The target is a DHHA1 domain-containing protein from Eubacteriaceae.

Target sequence: MASLSMYGPGDVESVSNALSNDILNSGVSCELVDTINRTVGQTSICIMVFEKYYMRSSNRASLTVSVIGDNKNVCVDAIGAGGGQGAFFRFSWGAEEDFVAEVEKSLKKFGFR

Starting binder sequence: MMSRKEIFEKIRELVKSGNVEEIEKVLEENFSPEFVPIFKELLKFGIKQALLQLAAYLLKNAQ

Predicted complex (target, then binder):
Amino acid sequence: MASLSMYGPGDVESVSNALSNDILNSGVSCELVDTINRTVGQTSICIMVFEKYYMRSSNRASLTVSVIGDNKNVCVDAIGAGGGQGAFFRFSWGAEEDFVAEVEKSLKKFGFR
Amino acid sequence: MMSRKEIFEKIRELVKSGNVEEIEKVLEENFSPEFVPIFKELLKFGIKQALLQLAAYLLKNAQ
């Protein structure tokens, strides 16, 4: 399992939209399989679940992304997990780490730390 | 009286054990009522990691 927690400027809607676009365009066979969007008081909450299939290794990864904040500052947590291990992926360092690395790359473009 | 760290750890333990009724009780006791519905929604859909992140966010940022 791989994880990441980053904090940066912006609002939940803009960050979540930009982040989901980057994640969905990051590779082949990536899809958004679930999302929750809520606003409670001054706090906005966007939770997204992604799945990515690595055809060559027959491996799956899931990614749960939580974007929580207000209209000034946002905290993003991402947790990736492998959905099963293909026999061909003996050497690889988990599809979940690649998934989380894409989130980090995207967030760094937006000024997150 | 429980500290913010103790509250979070209790929630984490209860989520791990799957004791939904006690989780709901702890959430109602420690967070503003306006947040209870989103916590219950996350429990209903089984999005446990997001529930824990929201709890950590709210405890860190105090309402």

All structures and binding effects described here are computed, not measured.

What does L42I do in the binder's third helix, where the leucine rests against target I47?

Result: The predicted effect is positive, and L42I enters the parent sequence, the best design so far. Isoleucine touches the same target residue, so the contacts do not explain the gain, though its different branching may fit more snugly.

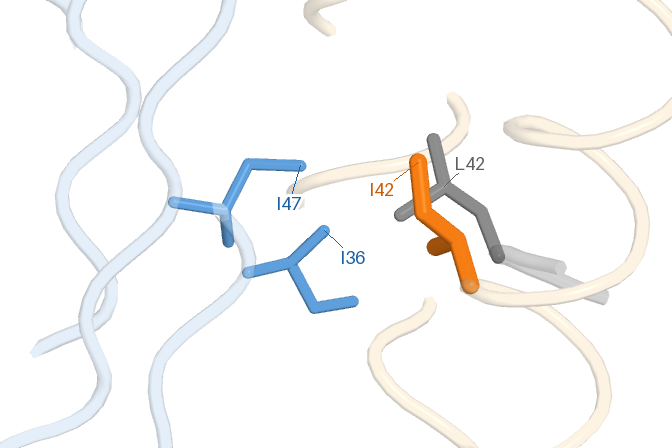
L42I beside target I36 and I47, with the old side chain gray, the new one orange and target residues blue, as in every close-up. Dashes in these pictures mark polar contacts in a single prediction; the description keeps to bonds found in a majority of the models.

Binder A56, in the fourth helix, has no lasting contact with the target. What happens with A56K?

Result: Computed binding is essentially unchanged, and the parent sequence keeps its alanine. The lysine finds no stable partner either, although elsewhere binder I38 picks up a contact with target V40.

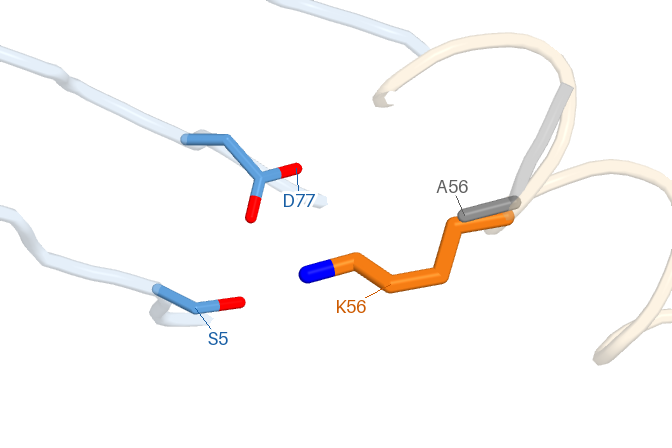
A56K with target S5 and D77.

How does a candidate fare with I38F, which puts an aromatic ring in place of a third-helix isoleucine lying against target R38 and I45?

Result: Computed binding goes down sharply, and the edit is dropped. The candidate cannot be placed on the target with confidence. A rigid ring is probably too bulky for the space that isoleucine fills.

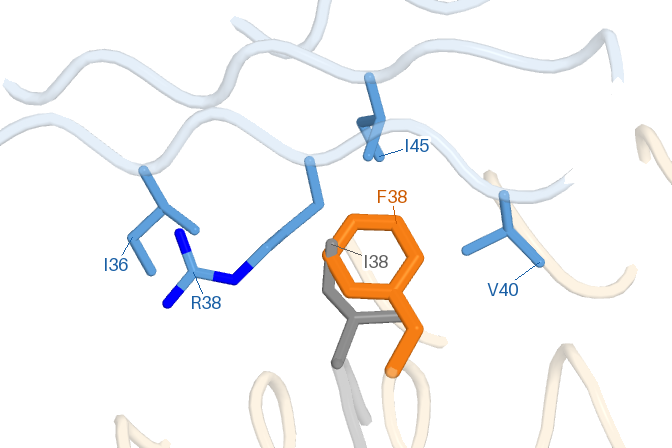
I38F among target I36, R38, V40 and I45.

Binder I23, in the second helix, makes no regular contact with the target, while A50, in the fourth, sits against target I47. What follows from I23A together with A50S?

Result: The predicted effect is strongly negative, with no reliable bound arrangement, and neither edit is kept. Shrinking I23 could weaken the binder's own fold, and serine could put a hydroxyl against a nonpolar surface. This candidate cannot separate those explanations.

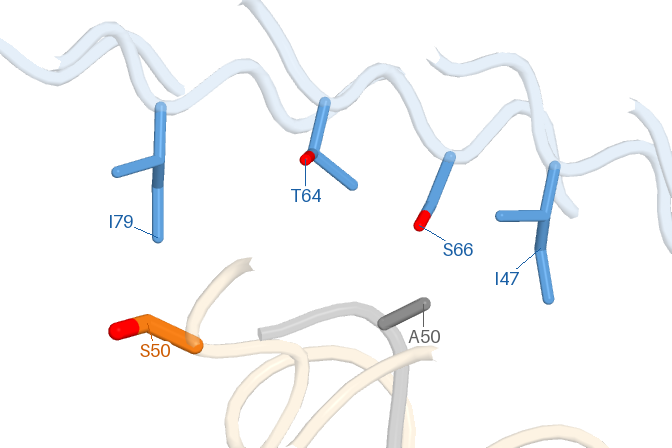
A50S, overlaid on the parent's pose, with target I47, T64, S66 and I79.

What about E41K combined with L54F? In the binder's third helix, E41 touches target I36 and forms a salt bridge with target R38. In the fourth, L54 lies against target I45 and I68.

Result: Computed binding goes down a long way, the binder's position becomes uncertain, and the pair is discarded. Lysine would bring a positive charge toward an arginine, while phenylalanine might crowd the target's isoleucines. Either or both could be responsible.

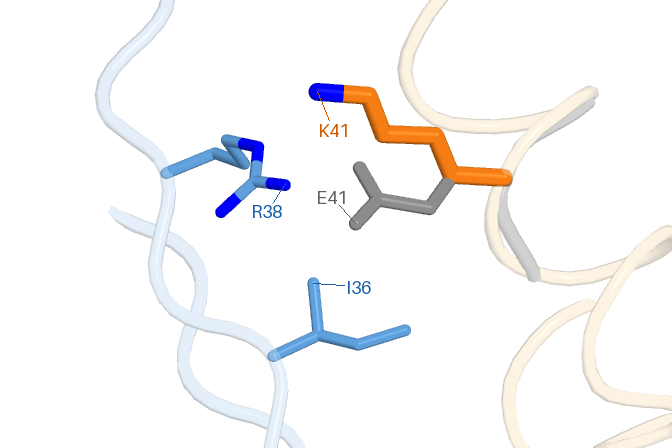
E41K, overlaid on the parent's pose, with target I36 and R38.

Binder I38 lies against target R38 and I45. What does the tryptophan of I38W do there?

Result: The predicted effect is negative and large, so isoleucine stays. As with phenylalanine, no dependable pose emerges, which supports the idea that this space is too tight for an aromatic ring.

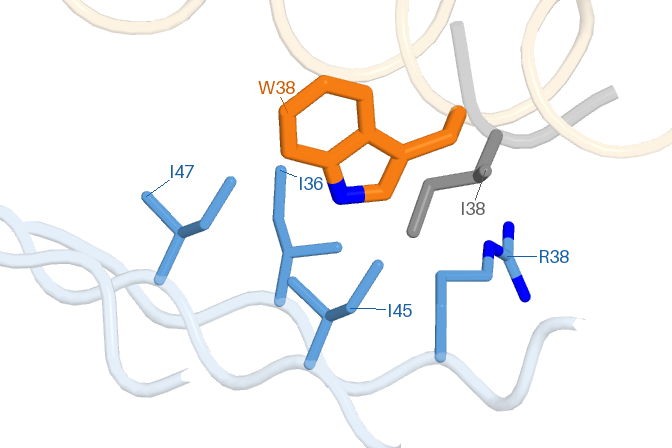
I38W among target I36, R38, I45 and I47.

Binder E41 touches target I36 and pairs with R38, and Y57, in the fourth helix, covers target I68 and G69. How does the combination of E41L and Y57Q turn out?

Result: Computed binding goes down steeply, with no trustworthy placement, and both edits are left behind. Leucine cannot form the salt bridge, and glutamine lacks tyrosine's broad face. Both losses are plausible causes, but their shares are unknown.

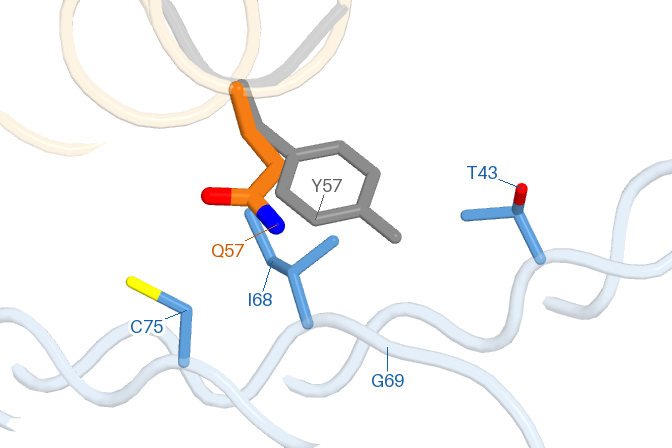
Y57Q, overlaid on the parent's pose, with target T43, I68, G69 and C75.

What if Y57E alone replaces the binder's ring over target I68 and G69 with an acidic side chain?

Result: A strongly negative predicted effect keeps tyrosine in the parent sequence. The candidate has no well-defined bound position. Glycine has no side chain and leaves a flat patch that a ring can cover, which a flexible, charged glutamate probably does poorly.

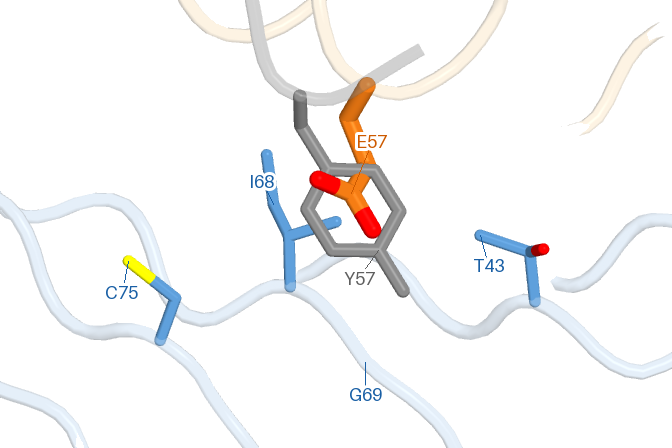
Y57E with target T43, I68, G69 and C75.

What comes of E41Y, a lone edit to the binder glutamate that touches target I36 and bridges to R38?

Result: Computed binding goes down markedly, no convincing complex is found, and the edit is set aside. Lysine, leucine and tyrosine all remove the negative charge facing R38, so the salt bridge is likely to matter. Only tyrosine is tested alone, however, and its bulk may contribute.

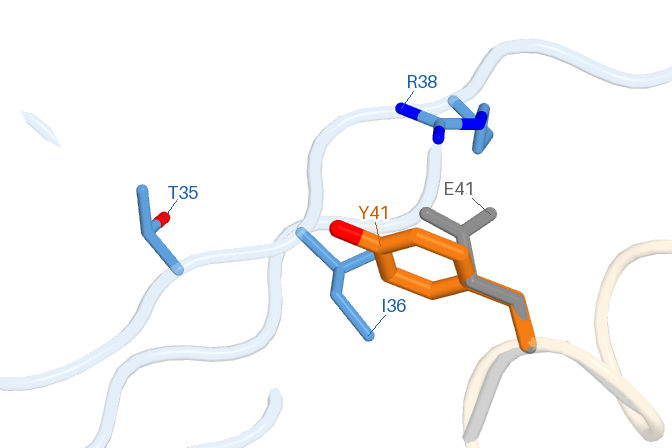
E41Y, overlaid on the parent's pose, with target T35, I36 and R38.

Binder F35, in the third helix, spreads across target V40, T43 and I45. What is the effect of F35L?

Result: The predicted effect is heavily negative, and F35 remains. The model cannot settle on a position for this candidate. Leucine is hydrophobic too, but it may lack the reach and flat surface needed to span this patch.

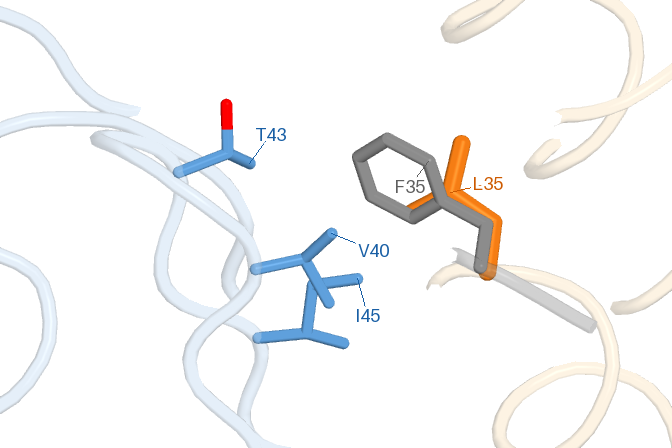
F35L with target V40, T43 and I45.

How does L54R play out, exchanging the binder leucine on target I45 and I68 for a long, charged side chain?

Result: Down goes computed binding, by a wide margin, and the edit is not retained. The bound arrangement is uncertain. Burying a charge against isoleucines is probably costly, and arginine, like the phenylalanine tried earlier, is larger than leucine.

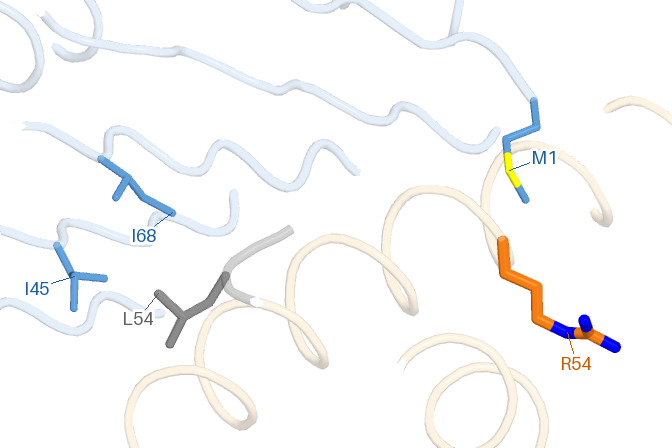
L54R, overlaid on the parent's pose, with target M1, I45 and I68.

Binder F45, in the third helix, has no consistent partner on the target. What does F45K change?

Result: Computed binding goes up, and F45K joins the parent sequence. The lysine lies along target D34 and I36 and forms a salt bridge with D34. Its carbon chain suits the isoleucine and its charged tip suits the aspartate, which probably explains the gain.

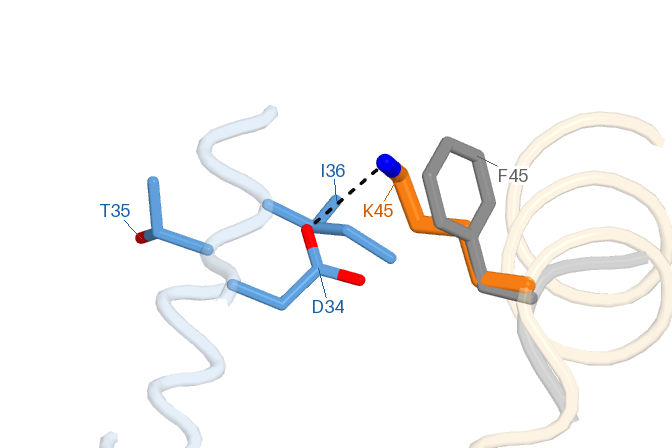
F45K with target D34, T35 and I36.

In the loop between the binder's third and fourth helices, I47 touches the target's own I47 and V49. Where does I47L lead?

Result: The predicted effect is positive, so the leucine is carried forward. It touches only target V49, and binder Q53 loses a hydrogen bond to the backbone of target D77. These losses do not account for the gain. Leucine may simply suit the loop's shape better.

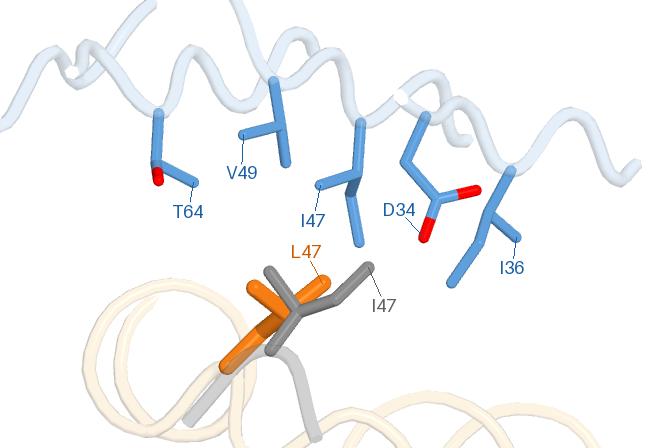
Binder I47L with target D34, I36, I47, V49 and T64.

What happens when Q53S and A56K arrive together in the binder's fourth helix? Q53 hydrogen-bonds to target S66 and rests against S66 and D77, while A56 has no lasting target contact.

Result: Computed binding goes up, and the parent sequence takes both edits. S53 gives up target S66 but touches and hydrogen-bonds to D77, and K56 forms a salt bridge with the same aspartate. Since A56K alone was neutral in an earlier parent, the shorter serine may give lysine access to D77. Q53S is not tested alone, so the credit belongs to the pair.

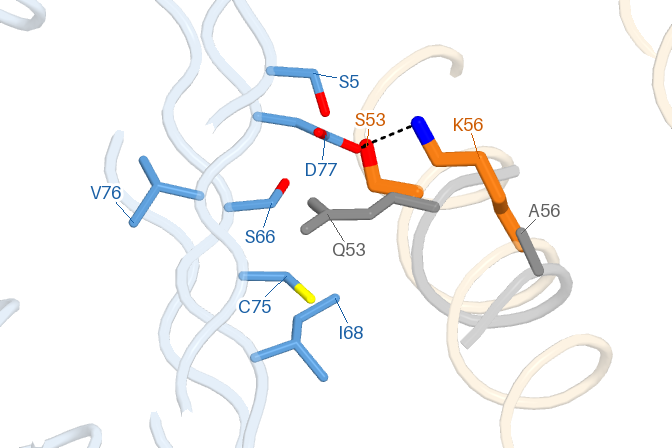
Q53S and A56K with target S5, S66, I68, C75, V76 and D77.

What does I38N do, placing a small polar side chain where the binder's isoleucine meets target R38 and I45?

Result: The predicted effect is severely negative, and isoleucine is retained. Asparagine still touches target R38 but loses I45. Taken with the aromatic edits, this suggests that the position needs both a nonpolar surface and a moderate size.

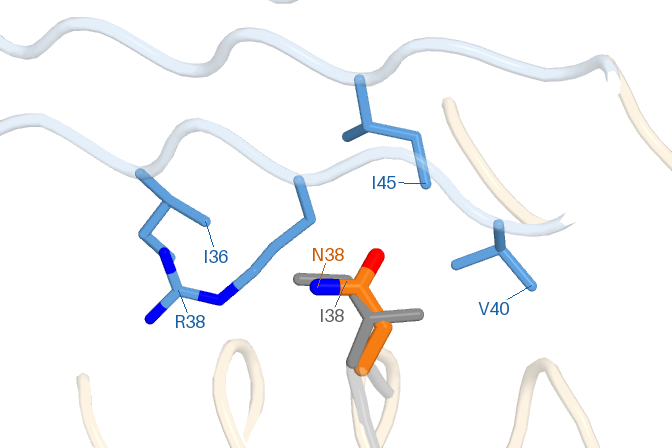
I38N among target I36, R38, V40 and I45.

Binder K45 lies along target D34 and I36, with a salt bridge to D34. How does K45R compare?

Result: Computed binding holds about level, and the parent sequence keeps lysine. Arginine preserves those contacts and adds a hydrogen bond to the backbone of target T35, but it also comes close to the positive charge of target R38. The attraction and repulsion may cancel.

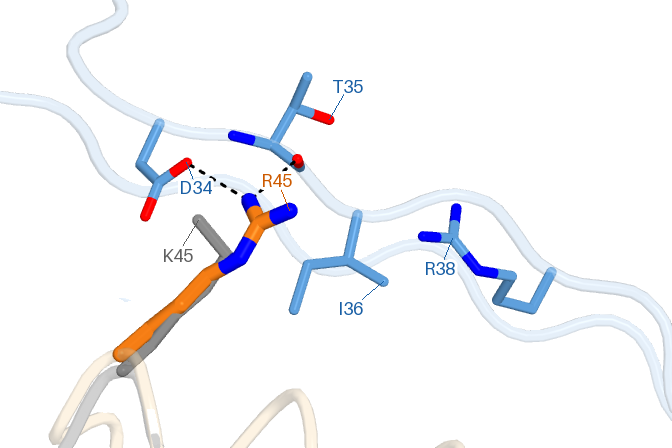
K45R with target D34, T35, I36 and R38.

Binder E21, in the second helix, has no regular target contact, and Q49, in the fourth, leans on target I79. What do E21K and Q49H do together?

Result: The predicted effect is positive, and both edits are adopted. H49 touches target D77 as well as I79, K21 makes no lasting contact, and binder F35 registers a contact with target I45, as it did in an earlier parent. The histidine ring may cover more surface, but lysine could also help through overall charge or helix stability, so neither edit can be singled out.

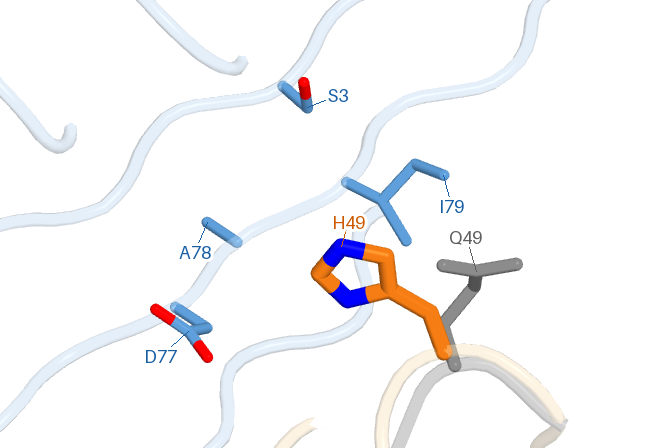
Q49H with target S3, D77, A78 and I79.

This last candidate is the best overall, carrying E21K, L42I, F45K, I47L, Q49H, Q53S and A56K. Its predicted binding is far better than that of the starting design, and its interface is modelled with confidence.

Final binder sequence: MMSRKEIFEKIRELVKSGNVKEIEKVLEENFSPEFVPIFKEILKKGLKHALLSLAKYLLKNAQ

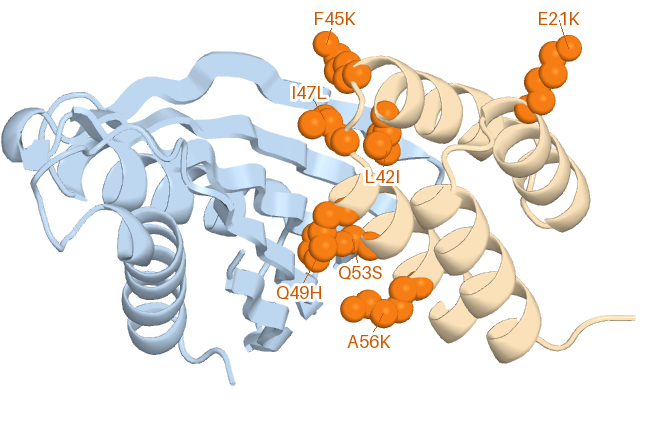
The whole final complex, with the target pale blue, the binder pale orange and side chains that differ from the start shown as orange spheres.

On this target, the predictions favor a binder that lays helices across the strands and closely matches their hydrophobic patch of V40, I45, I47 and I68. On the binder, that means aromatic rings at F35, over target V40, T43 and I45, and at Y57, over target T43, I68, G69 and C75. It also means medium-sized aliphatic side chains at I38, I42 and L54, and a loop leucine, L47, against target V49. The small binder A50 faces target I47, though it is never edited alone.

Around that patch, the predictions favor partners for the target's charges: binder E41 for target R38, lysine or arginine at binder position 45 for target D34, and binder S53 with K56 for target D77. Binder H49, favored in combination with K21, extends the contact across target D77 and I79.

The changes predicted to cost most, and so the ones to avoid, are an aromatic or polar side chain at binder position 38, trading F35 for a smaller leucine, putting charge at L54 or Y57, and removing the acid at E41.